A tyrosine in a loop of the target, a HIRAN domain-containing protein from Microbacteriaceae, marked the site approached by an antibody Fv. All structures and binding outcomes here were computed, and none was checked by experiment.

Target sequence: MTTWLTEEFIAGVQHEPLAVTFGEHDLILRRSDARRNGTPGYGAELEVVEGDVVLGYITPYSEHEHGAVRADQFTVALPVLHRTLDGALGEIL

Starting antibody: VH: EVQLVQSGGGLVKPGGSLRLSCAASGITISDYNMSWVRQAPGKGLEWVSVIGNNGETRYADSVKGRFTISRDNSKNTLYLQMNSLRAEDTAVYYCARTEFDDDGYGYFDYWGQGTLVTVSS VL: DIQMTQSPSSLSASVGDRVTITCRASQSIGDDLNWYQQKPGKAPKLLIYAADTLQSGVPSRFSGSGSETEFTLTISSLHPDDFATYYCQQLDLVGPYTFGQGTKVEIK

Co-folded model of the target and the binder:
Amino acid sequence: MTTWLTEEFIAGVQHEPLAVTFGEHDLILRRSDARRNGTPGYGAELEVVEGDVVLGYITPYSEHEHGAVRADQFTVALPVLHRTLDGALGEIL
Amino acid sequence: EVQLVQSGGGLVKPGGSLRLSCAASGITISDYNMSWVRQAPGKGLEWVSVIGNNGETRYADSVKGRFTISRDNSKNTLYLQMNSLRAEDTAVYYCARTEFDDDGYGYFDYWGQGTLVTVSS
Amino acid sequence: DIQMTQSPSSLSASVGDRVTITCRASQSIGDDLNWYQQKPGKAPKLLIYAADTLQSGVPSRFSGSGSETEFTLTISSLHPDDFATYYCQQLDLVGPYTFGQGTKVEIK
């Protein structure tokens, strides 16, 4: 089933973390307070975690659109637009 | 030493097209975010476009749909394809490296010499 | 979009004067503010990034301060080489990267 990255989906996961199996990975999606720098409001919406390791983030892309970025690129890479959860997880992993 | 050497400017009629080039040496441009910034005669600086180290692109609203930023990694060269040119696109165009420090603060640290684009009947 | 408003638009000062230029953001931008110097016919030159971090090779008479919505560039003792136009800039990774309208500093 296709899971769409909608405002409703994002808000739901921010309220209650979501466990996801993606390929051979058991992941947790949850609210992220991560920020690129000191700029208010600029940061991630969700983090994608395996065990104790953050693998990447789901971020704003534009109004009503979301993107994904690997954790090791979070401060420097432009987020890639993804409309589905599987697309975003494929970007991160 | 880092150098950004620009070419491709000139005079063009409204509705016309030009491609600007920014050849880099001393850095590998695919490792960095790269921007175009323009300055109309007697006016301030205006950001035009960025291409990310991952190939993602962003554009100012004023050029969206008309301009395309790209790069050729084998030539270490950044491009700006400008189509449907208008009089208000008349400016000196600069390429610049869009660098970020370890804490994620960004800035333009290396600039090309600038190239003039004049859009006039 | 975040709007950046500089003041004054221009100023005249004598060699040795202390010069202060302000930049105001239409909403809070934390410390994500840069200052550039531009001389006629030349590309801009980065002076300060992250509000107060001096770029390598920039004379120590230049300093930056401020946060959130209000920022200043200070030249502690103006040199003849310092007459130029100065731009502040907000740089959010995804853009747009907005500049102030510029402040022209003229030597009396």

H: and L: mark heavy- and light-chain residues, numbered sequentially along each chain; unprefixed residues are the target's. Initially, the heavy chain lay along Val76 to Val80 and reached Asn37, while the light chain met Tyr42 and its surroundings. This antibody served as the current lead.

The first design changed H:asparagine 53 to threonine in CDR-H2 and H:phenylalanine 100 to tryptophan in CDR-H3. The asparagine had hydrogen-bonded to Gln73, and the phenylalanine had rested against Val76. The design ranked worse. H:Thr53 found no lasting partner and H:Trp100 only grazed Thr75 and Val76, suggesting that neither replaced the original contact.

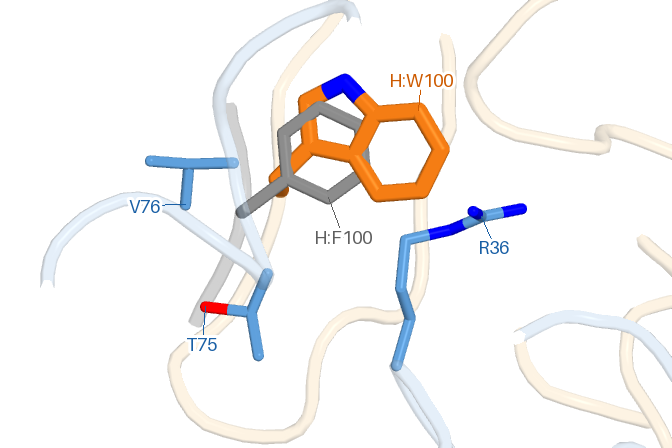
H:phenylalanine 100 to tryptophan near Arg36, Thr75 and Val76, with the old side chain gray, the new one orange and target residues blue. Throughout, dashed lines are the polar contacts of just the one model drawn; some don't hold up in repeat predictions, and the text doesn't count them.

Next came H:asparagine 33 to isoleucine in CDR-H1 and H:aspartate 103 to tryptophan in CDR-H3. H:Asn33 had hydrogen-bonded to the Val76 backbone, whereas H:Asp103 had brushed Arg36 and Asn37. Predicted binding was far weaker, and the antibody could not be placed reliably. Isoleucine's side chain cannot hydrogen-bond and tryptophan adds considerable bulk, so either may have contributed.

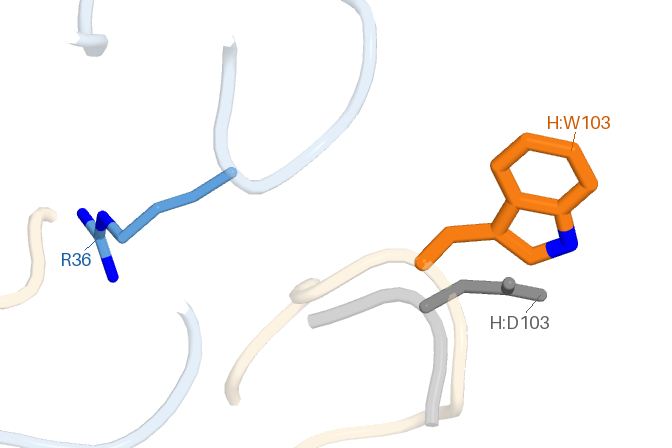
H:aspartate 103 to tryptophan beside Arg36.

Another design combined H:arginine 58 to serine with H:tyrosine 105 to leucine. The CDR-H2 arginine had lain against Tyr61 and hydrogen-bonded to the Pro79 backbone; the CDR-H3 tyrosine had covered Asn37 and hydrogen-bonded to the Gly38 backbone. The pair was predicted to be severely damaging. No dependable binding arrangement emerged, perhaps because serine lacks arginine's reach and leucine lacks tyrosine's ring and hydroxyl.

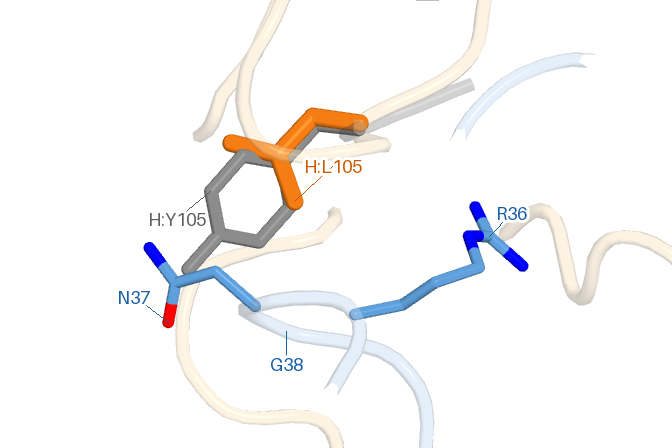
H:tyrosine 105 to leucine near Arg36, Asn37 and Gly38.

H:tyrosine 105 to serine altered the same contact with Asn37 and Gly38, alongside H:glycine 52 to methionine, at a CDR-H2 position just skimming Leu78. This design came out far behind in the prediction, with its placement uncertain. Serine, like leucine, removed the aromatic ring, although methionine could also have crowded the space glycine left free.

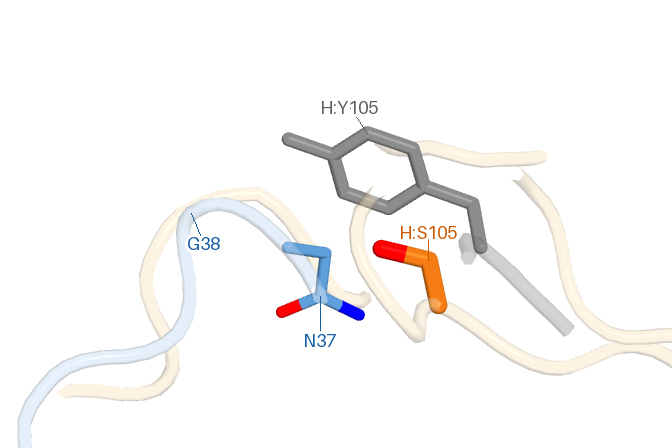
H:tyrosine 105 to serine near Asn37 and Gly38, overlaid on the current lead's pose.

H:glutamate 56 to aspartate and H:arginine 58 to lysine kept both CDR-H2 charges. The glutamate had leaned on Leu78 and Val80, and the arginine on Tyr61 and Pro79. The modelled interaction became much weaker and yielded no trustworthy structure. Charge alone apparently did not suffice: aspartate is shorter, and lysine lacks arginine's flat hydrogen-bonding head.

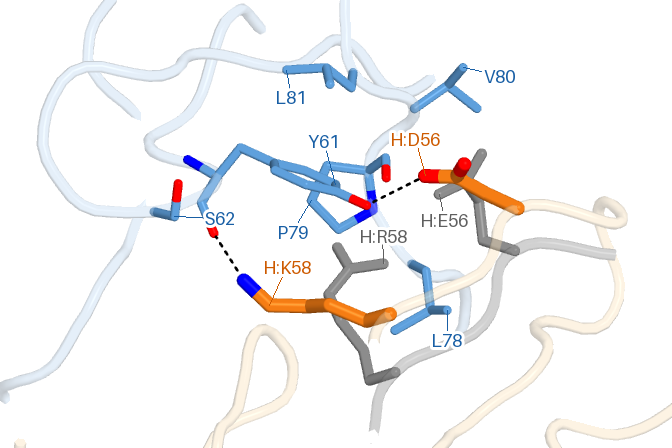
H:glutamate 56 to aspartate and H:arginine 58 to lysine near Tyr61 and Leu78 to Leu81.

H:glutamate 56 to asparagine was then paired with H:phenylalanine 100 to tyrosine, altering the contacts with Leu78 and Val80 and with Val76, respectively. The design ranked far worse, and its position on the target was unresolved. Both H:Glu56 replacements shortened the side chain and both H:Phe100 replacements enlarged it and added a polar group, plausibly poor matches for these nonpolar partners.

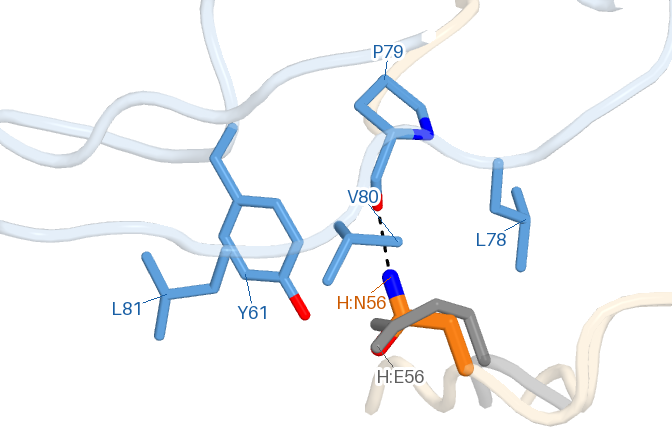
H:glutamate 56 to asparagine near Tyr61 and Leu78 to Leu81.

In CDR-L1, L:serine 28 to tyrosine accompanied L:aspartate 32 to asparagine. The serine had scarcely reached Pro40, and the aspartate had hydrogen-bonded to Thr39. This design was predicted to bind more tightly and became the current lead. L:Tyr28 settled against Thr39 and Pro40, while L:Asn32 hydrogen-bonded to both Asn37 and Thr39, perhaps because an amide can donate as well as accept. Either gain might have offset H:Phe100 losing contact with Val76.

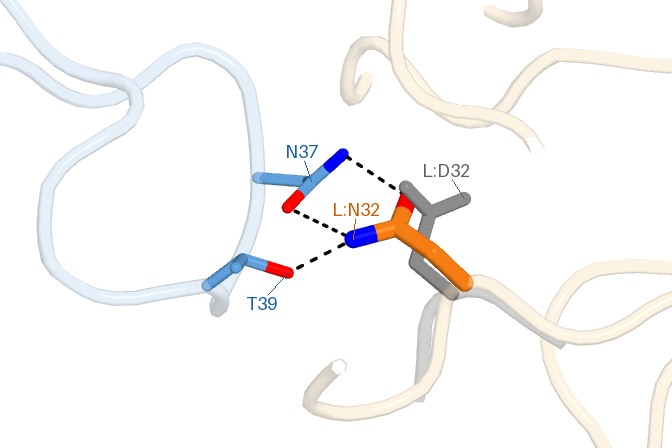
L:aspartate 32 to asparagine beside Asn37 and Thr39.

The following design introduced H:glutamate 99 to glycine in CDR-H3 and L:aspartate 92 to leucine in CDR-L3. H:Glu99 had no persistent target contact; in the current lead, L:Asp92 formed a salt bridge with Arg36 and touched Tyr42. The pair was predicted to be advantageous and was carried forward. L:Leu92 gave up the salt bridge but stayed against Tyr42, the L:Leu93 backbone hydrogen-bonded to that tyrosine, and H:Phe100 returned to Val76. Leucine may have suited the aromatic ring better, or H:Gly99, still out of contact, may have let its loop adjust.

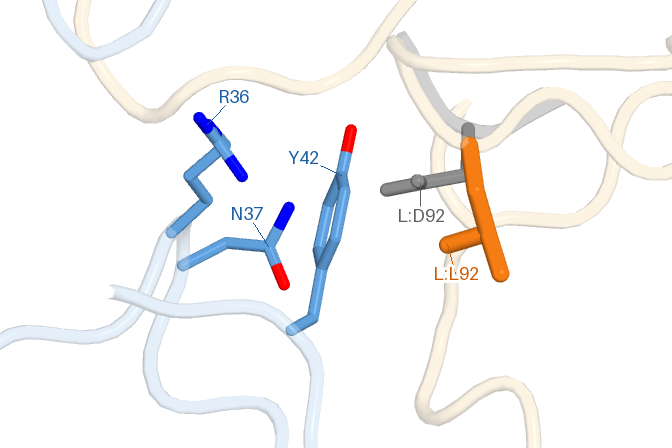
L:aspartate 92 to leucine near Arg36, Asn37 and Tyr42.

L:tyrosine 28 to asparagine and L:valine 94 to glutamate replaced a ring lying on Thr39 and Pro40 and a CDR-L3 side chain touching Pro79. The modelled interaction grew stronger, making this the current lead. L:Asn28 retained the Pro40 contact. L:Glu94 stayed against Pro79 and formed a salt bridge with Arg36, probably helpfully, since that arginine had lost its earlier acidic partner. The backbones of H:Asp103 and H:Gly104 also gained hydrogen bonds to Asn37 and Tyr42, respectively, although H:Glu56 lost one to Tyr61.

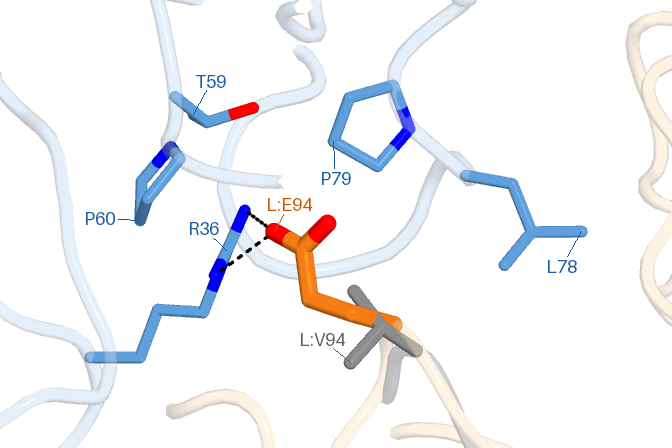
L:valine 94 to glutamate near Arg36, Leu78 and Pro79.

H:asparagine 33 to histidine was tried with H:aspartate 102 to arginine. H:Asn33 had hydrogen-bonded to the Val76 backbone, and the H:Asp102 backbone to Thr75. Predicted binding was essentially unchanged, so the current lead stayed. Both bonds survived, presumably because histidine can hydrogen-bond and the Thr75 bond needed only the antibody's backbone. H:His33 also touched Ala77, but H:Val50 left Leu78, and H:Phe100 and L:Leu93 left Val76.

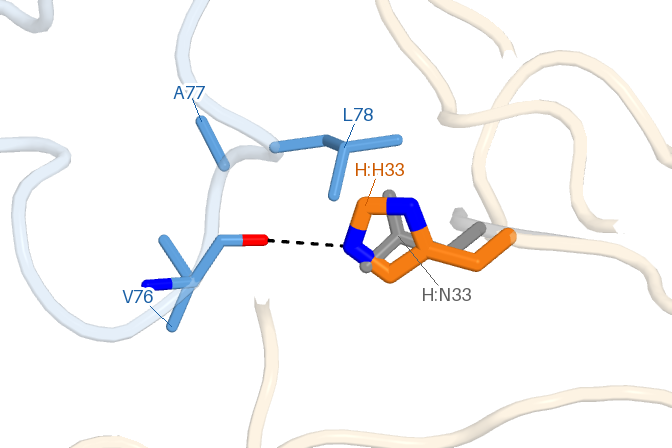
H:asparagine 33 to histidine beside Val76, Ala77 and Leu78.

H:asparagine 33 to histidine, at the Val76 contact, next accompanied H:isoleucine 29 to valine, at a CDR-H1 position with no regular target partner. The pair was predicted to be tolerated, without displacing the current lead. H:Val29 remained uninvolved. The histidine kept the hydrogen bond and met Ala77 and Leu78, gains possibly cancelled by lost packing from H:Val50 and H:Phe100.

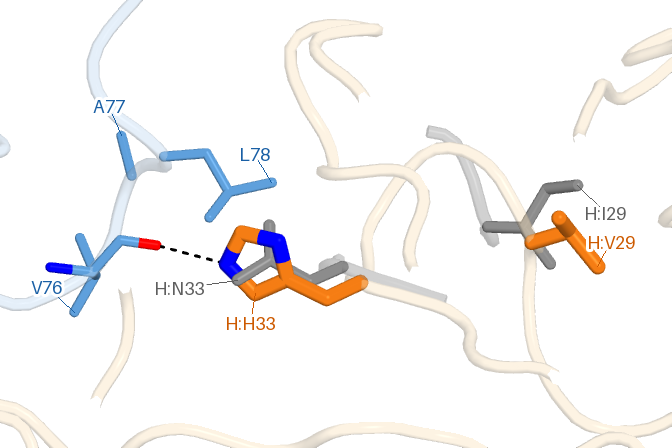
H:asparagine 33 to histidine and H:isoleucine 29 to valine, with Val76, Ala77 and Leu78.

H:asparagine 53 to aspartate was then combined with H:asparagine 33 to histidine. H:Asn33 had its Val76 bond, but H:Asn53 by now only brushed Gln73 and Ala77. The design ranked about level and was set aside. H:His33 held the bond and H:Asp53 made no sustained contact, suggesting that position 53 contributed little in this background.

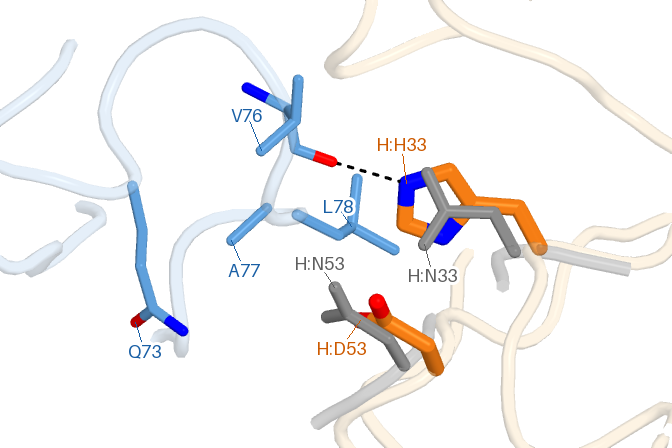
H:asparagine 33 to histidine and H:asparagine 53 to aspartate, with Gln73 and Val76 to Leu78.

L:glycine 95 to proline, at a CDR-L3 position lacking stable target contact, joined H:asparagine 33 to histidine at Val76. The prediction showed no clear change, and the current lead remained. The histidine kept the bond and touched Ala77, L:Pro95 grazed Leu78, and L:Glu94 traded its Arg36 salt bridge for contact with Tyr61. That bridge therefore seemed dispensable here. As in every H:His33 design, H:Phe100 lost its packing against Val76.

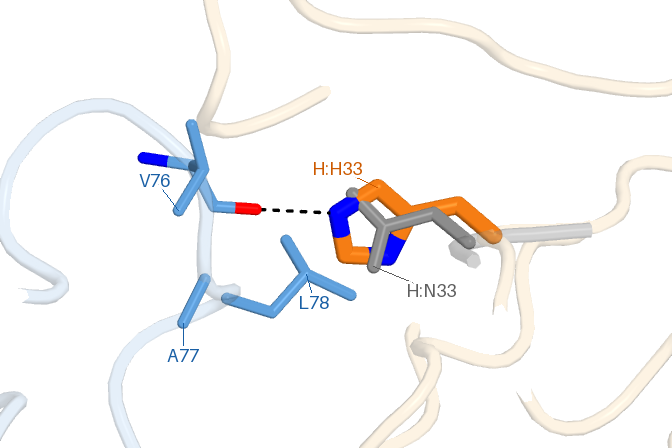
H:asparagine 33 to histidine with Val76, Ala77 and Leu78.

L:isoleucine 29 to histidine in CDR-L1 and L:tyrosine 97 to leucine in CDR-L3 changed residues that lightly touched Thr39 and Leu78, respectively. The design was predicted to bind more weakly. L:His29 still grazed Thr39, and L:Leu97 lost contact. Elsewhere, L:Asn28 left Pro40, L:Asn32 left Tyr42, and H:Asp103 lost a backbone hydrogen bond to Asn37, so the original residues may have supported the loops' shapes.

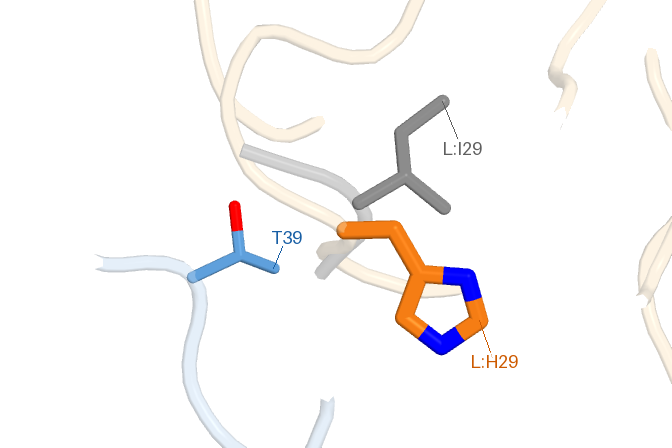
L:isoleucine 29 to histidine beside Thr39.

L:asparagine 32 to phenylalanine came with L:leucine 93 to isoleucine. The asparagine had hydrogen-bonded to Asn37 and Thr39 and touched Tyr42; the CDR-L3 leucine had nestled among Arg36, Tyr42, Val76, Ala77 and Leu78. The modelled interaction weakened sharply. L:Ile93 kept those contacts, whereas L:Phe32 lay against Thr39 and Tyr42 without the hydrogen bonds. H:Asn33 and H:Phe100 also lost their hold on Val76, and H:Val50 on Leu78. The missing amide was the likelier cause, though neither mutation was tested alone.

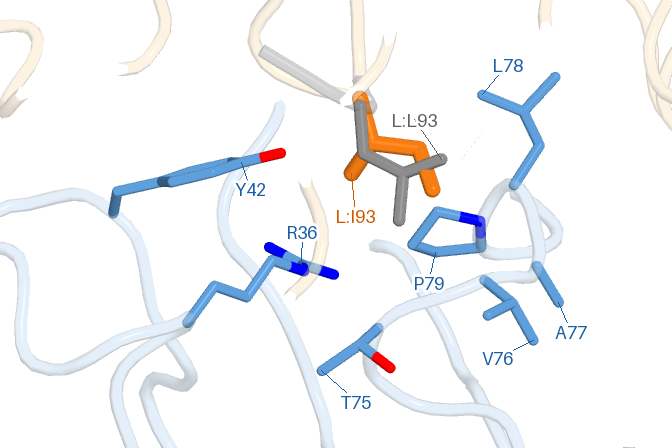
L:leucine 93 to isoleucine among Arg36, Tyr42 and Thr75 to Pro79.

The best design overall was the one that introduced L:Asn28 and L:Glu94, while carrying L:Asn32, L:Leu92 and H:Gly99. It ranked far better than the starting antibody and had a confidently predicted interface.

Final antibody: VH: EVQLVQSGGGLVKPGGSLRLSCAASGITISDYNMSWVRQAPGKGLEWVSVIGNNGETRYADSVKGRFTISRDNSKNTLYLQMNSLRAEDTAVYYCARTGFDDDGYGYFDYWGQGTLVTVSS VL: DIQMTQSPSSLSASVGDRVTITCRASQNIGDNLNWYQQKPGKAPKLLIYAADTLQSGVPSRFSGSGSETEFTLTISSLHPDDFATYYCQQLLLEGPYTFGQGTKVEIK

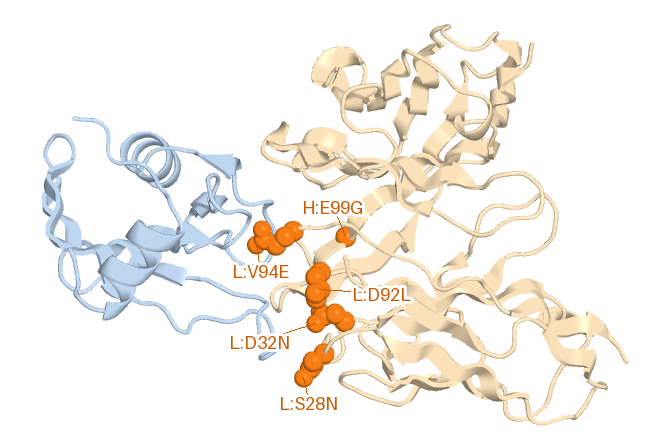
The final complex, with the target pale blue, the antibody pale orange and side chains that differ from the start as orange spheres.

Although paired mutations left individual contributions uncertain, the predictions favored a binder that gripped both the Arg36 to Tyr42 region and the Val76 to Leu81 stretch. For the first, they favored a hydrogen-bonding amide at L:32, leucines at L:92 and L:93 against Tyr42, tyrosine at H:105 over Asn37, and glutamate at L:94 within reach of Arg36. For the second, they favored asparagine or histidine at H:33 and the retained H:Asn54 facing the target's backbone, phenylalanine at H:100, and the long side chains of H:Glu56 and H:Arg58. They argued against shortening those long side chains, removing the H:105 ring, placing nonpolar residues at H:33 or L:32, adding bulk at H:52, H:100 or H:103, and replacing L:Ile29 and L:Tyr97 together.